Substitutions in a nanobody designed against an Acinetobacter baumannii protein

The target was ABC-three component system middle component 6 from Acinetobacter baumannii.

Target sequence, possibly one domain of the protein: MLILNESRPEISLYYLGALLIKLINEGDIHEIYLSELYILFNNTNPISFNRFMLVLDWLYIIGVIKTTVEGKILCTLKN

Starting nanobody, numbered sequentially along the chain: QVQLQESGGGLVQPGGSLRLSCAASGRILSNNDMSWFRQAPGKEREFVATARWSGGETFYADSVQGRFTVSRDNAKNTVYLQMNSLKPEDTAVYYCAIIELRGPGGYESYWGQGTQVTVSS

Computed backbone of the complex, before any changes:
Amino acid sequence: MLILNESRPEISLYYLGALLIKLINEGDIHEIYLSELYILFNNTNPISFNRFMLVLDWLYIIGVIKTTVEGKILCTLKN
Amino acid sequence: QVQLQESGGGLVQPGGSLRLSCAASGRILSNNDMSWFRQAPGKEREFVATARWSGGETFYADSVQGRFTVSRDNAKNTVYLQMNSLKPEDTAVYYCAIIELRGPGGYESYWGQGTQVTVSS
Repeated sequence: MLILNESRPEISLYYLGALLIKLINEGDIHEIYLSELYILFNNTNPISFNRFMLVLDWLYIIGVIKTTVEGKILCTLKN
Repeated sequence: QVQLQESGGGLVQPGGSLRLSCAASGRILSNNDMSWFRQAPGKEREFVATARWSGGETFYADSVQGRFTVSRDNAKNTVYLQMNSLKPEDTAVYYCAIIELRGPGGYESYWGQGTQVTVSS
């Protein structure tokens, strides 16, 4: 999967999404402000903020996260 | 623990410049990025810029790219935000932050009190 086409945007977002899910699980993160999650992810996986937002859109589409009106990210895969 | 103190905010005319500073004290360290956020009245807090601890990498929100420059002095545990070509839409309280992953307990975030930046003619 990683080897096949890292230059294609859709594949890169899928891979980056998996890394973000891994971070959320390892940190036992249930709720976090979007900007805070960006900083945590960027610390180990350098990424522009705009690309990070695309990764979040992907995770939202597949149901891994939800958002609140206050701008928080709710992680729906956690207990 | 970490304490953050911002300074350098104020009133400036459109097109003007300001330089913000944020000093960290307590636990210094580390491998944590130092970041700037801002919040305008009635809006959500938004990312502005971050300076990575190592490698010299910097990252900016699109709205400030090319106008703002973040830098840090690791010896002083201080991050700076040079703001040029300021616009009325840059008016906000600017916060300095360190956000770090904890183990099973989630994450920790450390925020300063904020410094007001007002861009008005």

All structures and binding effects described here were computed, and none were measured.

Taken on its own, I99K in CDR3 appeared to disfavor predicted binding. Neither the starting nanobody nor this mutant could be placed on the target with confidence, so there were no reliable contacts to explain the difference. The starting sequence remained the working design.

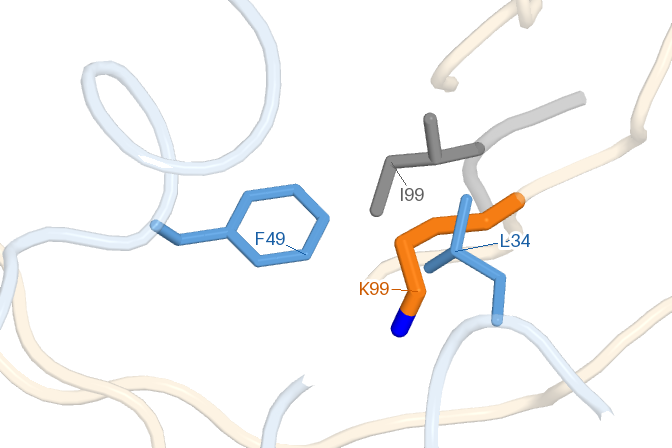
I99K near target L34 and F49, with the old binder laid onto the new pose and, as in all close-ups, the old side chain gray, the new one orange and target residues blue. Here and below, any dashes link polar atoms that lie close in one sampled model; some don't hold up in repeat predictions, and the text doesn't count them.

The binder bearing D33N in CDR1 and F59H in CDR2 was predicted to stick to the target better than the working design. A well-defined pose emerged where there had been none. Binder N33 hydrogen-bonded to target N42 and, through its backbone, to target N43. Binder H59 lay against the target loop of P46, I47 and S48 and hydrogen-bonded to the I47 backbone. A neutral amide suits a pair of asparagines, and histidine keeps a flat ring while adding polar atoms that phenylalanine lacks. Either could have helped, and both were carried forward.

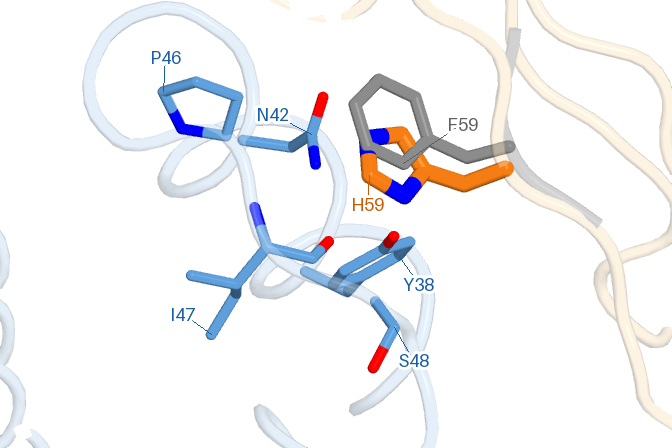
F59H with target Y38, N42, P46, I47 and S48.

Introduced into the working design, I99R produced a large loss in predicted binding. Binder I99 had rested against target E36, I39 and L40, with its backbone hydrogen-bonded to N43, whereas the mutant had no reliable pose. Despite the nearby glutamate, both lysine and arginine had now fared badly, suggesting that this largely nonpolar patch had little tolerance for a long, charged side chain.

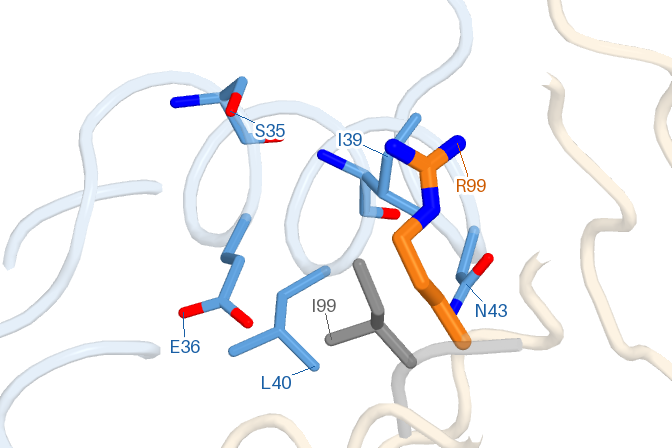
I99R laid onto the earlier design's pose, beside target S35, E36, I39, L40 and N43.

T50F with R52F, both in CDR2, likely disfavored complex formation, and strongly so. Binder T50 had touched target I39, while binder R52 had hydrogen-bonded to the backbone of target N42 and N43 and leaned on P46. The mutant could not be placed with confidence. Phenylalanine cannot replace those hydrogen bonds, and a ring at position 50 may also have been too bulky.

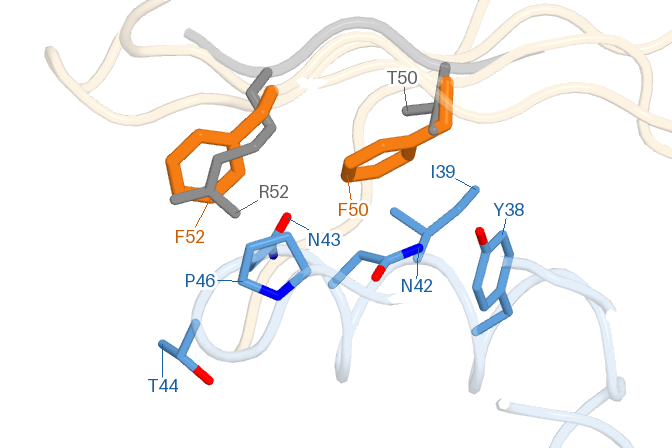
T50F and R52F with target Y38, I39, N42, N43, T44 and P46.

With N31H and N33Y in CDR1, the binder was predicted to underperform the working design by a wide margin. Binder N31 had only grazed target N43, but binder N33 had bonded to both N42 and N43, and the mutant again lacked a dependable pose. Crowding by the tyrosine was a plausible cause, though the histidine could not be excluded.

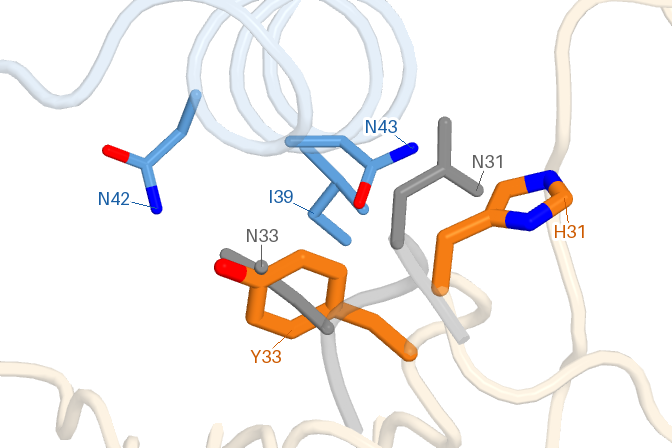
N31H and N33Y with target I39, N42 and N43.

For P104H in CDR3, predicted affinity went up sharply. Neither the proline nor the histidine made steady contact with the target, and the one change noted elsewhere was the loss of a hydrogen bond from binder Y107 to target E36. The contacts therefore did not explain the gain. Removing proline's backbone restraint may have let the loop settle more favorably. H104 joined the working design.

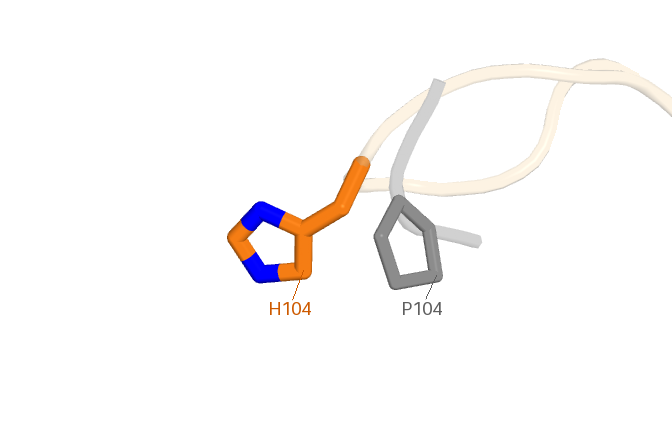
P104H, with no target residue close enough to be drawn.

Taken together, R52K in CDR2 and L101I in CDR3 appeared to strongly disfavor binding in the model. Binder K52 kept the hydrogen bond to the backbone of target N43 but lost the arginine's contacts with N42 and P46, and binder H59 lost its bond to the target I47 backbone. Binder I101 touched target L23 and L40 just as the leucine had. The visible damage thus pointed toward position 52, where lysine kept the charge but lacked the broad guanidinium group that can bridge neighboring carbonyls. An effect of the isoleucine's shape remained possible.

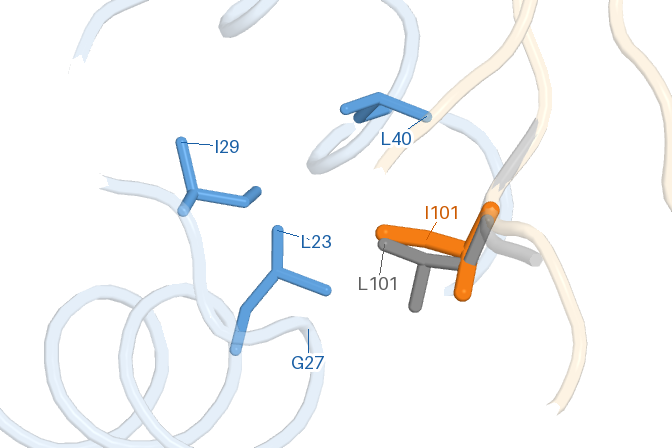
L101I with target L23, G27, I29 and L40.

The binder bearing R52E in CDR2 and E100Q in CDR3 was predicted to stick far less well than the working design. Binder E52 still touched target P46, but a carboxylate cannot donate hydrogen bonds to backbone carbonyls, and the bonds to N42 and N43 disappeared. Binder E57 and H59 also lost their packing against target P46 and S48, respectively. Position 100 only brushed target L40 and N43 before and after, making R52E the likelier cause.

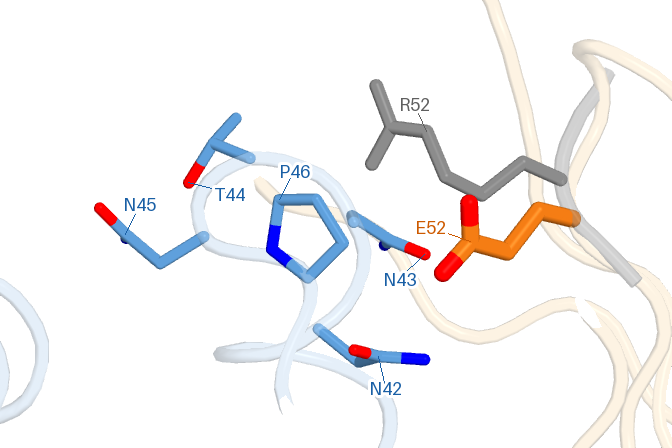
R52E with target N42, N43, T44, N45 and P46.

Introduced into the working design, S35W in CDR1 and S109R in CDR3 produced a large loss in computed binding. The pose shifted. Binder S35 had sat against target I39, whereas the tryptophan lay against target S35 and F49. Binder S109 had hydrogen-bonded to target E36, whereas the arginine bonded to target N50. Binder N33, F47 and T50 all lost contacts. The original arrangement probably lacked room for one or both of the larger side chains.

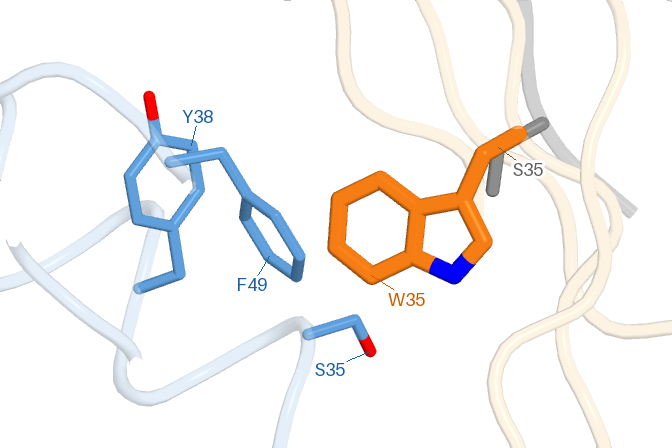
Binder S35W with target S35, Y38 and F49, the old binder laid onto the new pose.

N31E with N32L, both in CDR1, likely disfavored complex formation to a large degree. Binder N32 had packed against and hydrogen-bonded to target N43, which binder N31 touched lightly, and neither replacement held a steady contact. Binder F47 and T50 also came away from target I39, and binder E57 from P46, although binder Y107 regained its bond to target E36. Leucine's inability to replace the amide's hydrogen bond may have contributed.

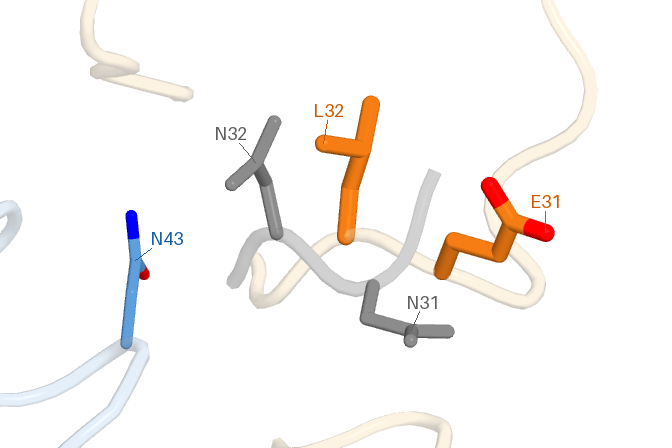
N31E and N32L near target N43.

With E57T in CDR2 and I99V in CDR3, the binder was predicted to outperform the working design. Binder T57 gave up the glutamate's contact with target P46. Binder V99 kept the isoleucine's packing on target E36, I39 and L40 and its backbone bond to N43. Elsewhere, binder T50 gained a hydrogen bond to target N42, binder Y107 gained one to the target E31 backbone, and binder W111 settled against target S35. In exchange, binder N33 lost its backbone bond to target N43, and binder F47 and T50 left target I39. The smaller valine may have let the surfaces fit differently, but the credit could not be divided. Both substitutions were carried forward.

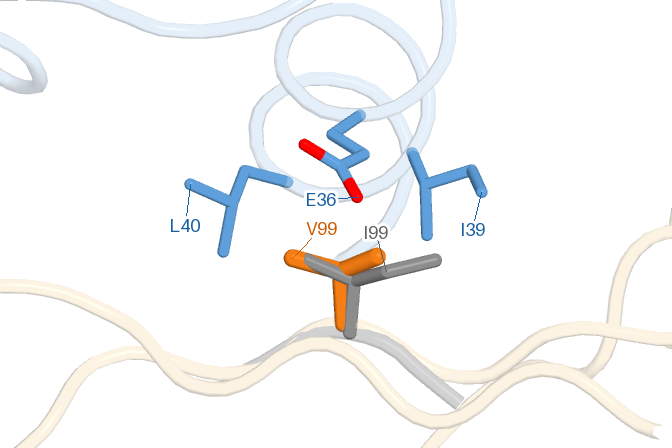
I99V with target E36, I39 and L40.

For N33T in CDR1 with G106R in CDR3, predicted affinity went down. Binder T33 still hydrogen-bonded to target N43 and added contacts with N42. Binder G106, however, had formed a backbone-to-backbone hydrogen bond with target G27, which the arginine merely grazed. Binder T50 traded its bond to target N42 for packing on Y38, and binder H59 lost its contact with target P46 and its bond to the I47 backbone. The added contacts at position 33 apparently did not make up for these losses.

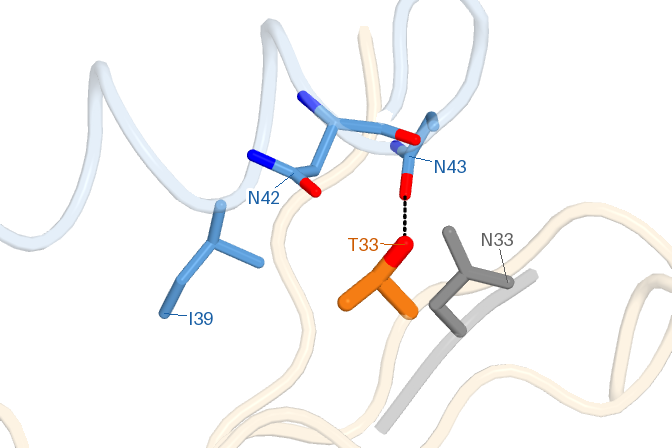
N33T with target I39, N42 and N43.

Taken together, N33D in CDR1 and V99D in CDR3 appeared to strongly disfavor predicted binding. Binder N33 had bonded to target N43, and binder V99 had covered target E36, I39 and L40, but the mutant had no trustworthy pose. Aspartate at 99 would put a negative charge against nonpolar side chains and beside a glutamate. Aspartate at 33 restored the residue of the poorly defined starting design, so either could have hurt.

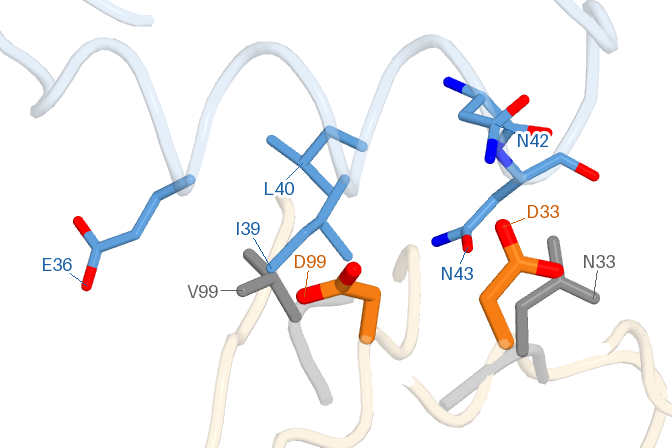
N33D and V99D laid onto the earlier design's pose, beside target E36, I39, L40, N42 and N43.

The binder bearing L101Y and Y107I in CDR3 was predicted to stick less well than the working design. Binder Y101 kept the leucine's packing on target L23 and L40, and added contact with G27 and a hydrogen bond to the L23 backbone. Binder I107 stayed on target I29 and I32 and touched E36, but lost the tyrosine's contact with L40 and its bond to the E31 backbone. The reach and hydroxyl of Y107 may have been worth more than the gains at 101, although neither substitution was tested alone.

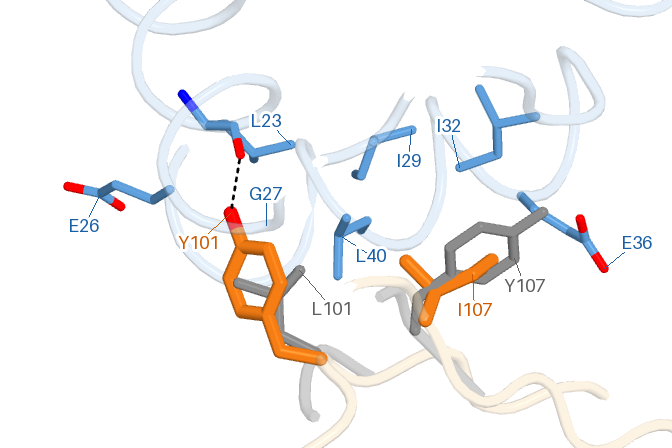
L101Y and Y107I with target L23, E26, G27, I29, I32, E36 and L40.

Introduced into the working design, N33I in CDR1 and S109R in CDR3 produced a large loss in modelled binding. The pose shifted, and binder I33 lay on target E36 and L40, with the asparagine's bond to N43 gone. Binder R109 replaced the serine's hydrogen bond to target E36 with a salt bridge and touched target Y33. Binder S35 and F37 found new partners but left target I39. An attractive charge pair apparently could not compensate for the rearrangement, and both mutants containing R109 had now moved the binder.

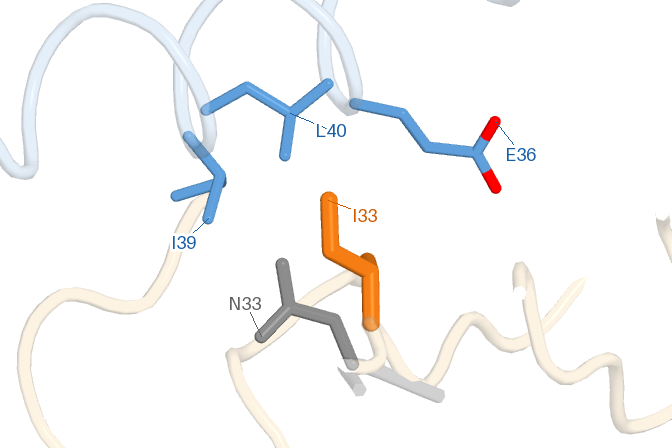
N33I with target E36, I39 and L40, the old binder laid onto the new pose.

S109T in CDR3 likely disfavored complex formation. Like the serine, binder T109 packed against and hydrogen-bonded to target E36. Around it, binder W111 lost its bond to E36, while binder Y107 gained one and left target L40. Farther away, binder H59 lost its bond to the target I47 backbone. Even an added methyl group seemed enough to disturb the arrangement around the glutamate.

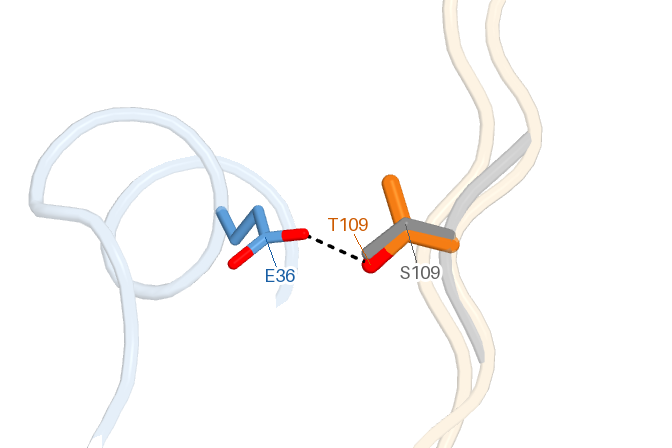
S109T beside target E36.

With R52L in CDR2, the binder was predicted to underperform the working design. The arginine had hydrogen-bonded to target N42 and to the backbone of N42 and N43, and had packed on P46, whereas the leucine made no steady contact. Binder N33 and H59 also lost their bonds to target N43 and the I47 backbone, respectively. This single substitution supported what the paired ones had suggested, that arginine's length and hydrogen-bond donors helped secure this side of the interface.

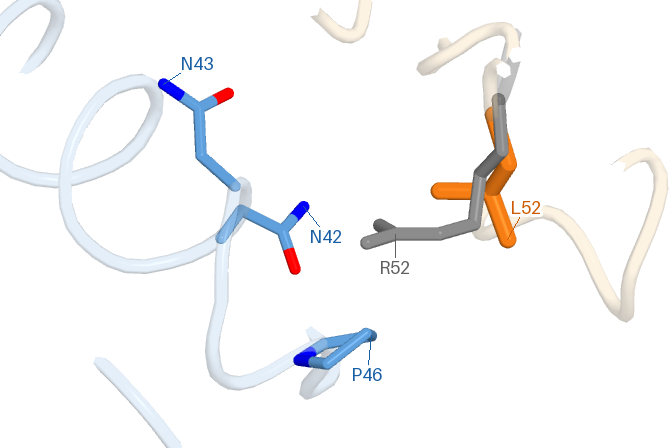
R52L with target N42, N43 and P46.

For G106Y in CDR3, predicted affinity went down sharply. As with arginine at this position, the backbone bond to target G27 gave way to a glancing contact. Binder L101 left target L23, and binder T50 and H59 lost their bonds to target N42 and the I47 backbone, although binder N33 gained contacts with target N42 and N43. Glycine probably allowed a close approach or backbone conformation that larger residues could not match.

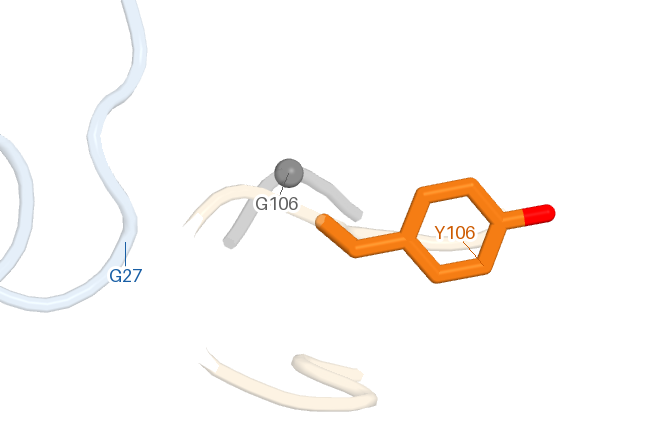
G106Y beside target G27.

The best design overall carried D33N, E57T, F59H, I99V and P104H. It was predicted to bind far better than the starting nanobody, with a confidently modelled interface.

Final sequence: QVQLQESGGGLVQPGGSLRLSCAASGRILSNNNMSWFRQAPGKEREFVATARWSGGTTHYADSVQGRFTVSRDNAKNTVYLQMNSLKPEDTAVYYCAIVELRGHGGYESYWGQGTQVTVSS

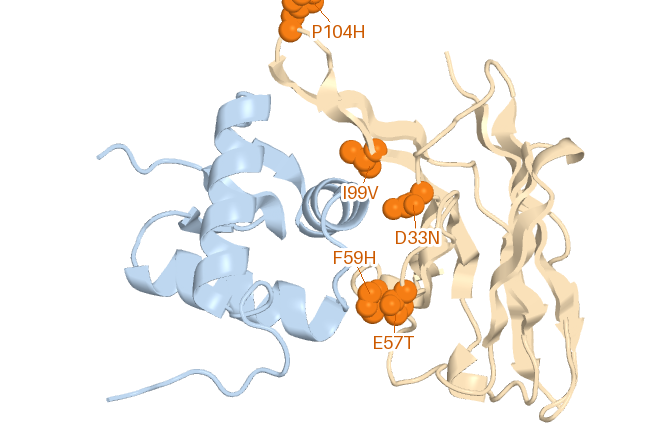
The final complex, with the target pale blue, the binder pale orange and side chains that differ from the start shown as orange spheres.

Against this target, the predictions favored compact nonpolar packing surrounded by well-placed hydrogen bonds. The helical patch of target E36, I39 and L40 suited a small aliphatic residue at binder 99, valine in the best design. Binder S35 and framework F37 also met target I39, while binder L101 and Y107 covered target L23, I29, I32 and L40 between them, the tyrosine also bonding to the E31 backbone. Target N42 and N43 suited polar partners, namely binder N33, T50 and especially R52. Binder H59 offered both a ring and hydrogen bonds to the target loop from P46 to S48. In the framework, binder F47 packed on target Y38 and F49 and binder D62 bonded to target N50, though neither was varied.

The predictions also favored keeping glycine at binder 106, against target G27, and serine at 109, sharing target E36 with binder W111. Histidine was preferred to proline at 104 despite making no steady contact. They argued against charge at 99, replacing R52, and enlarging 106 or 109. Less certainly, since these came only in pairs, they argued against bulky residues at 33, 35 and 50 and against giving up N32 or Y107. New local contacts, even a salt bridge, were no assurance of better predicted binding when established ones were lost.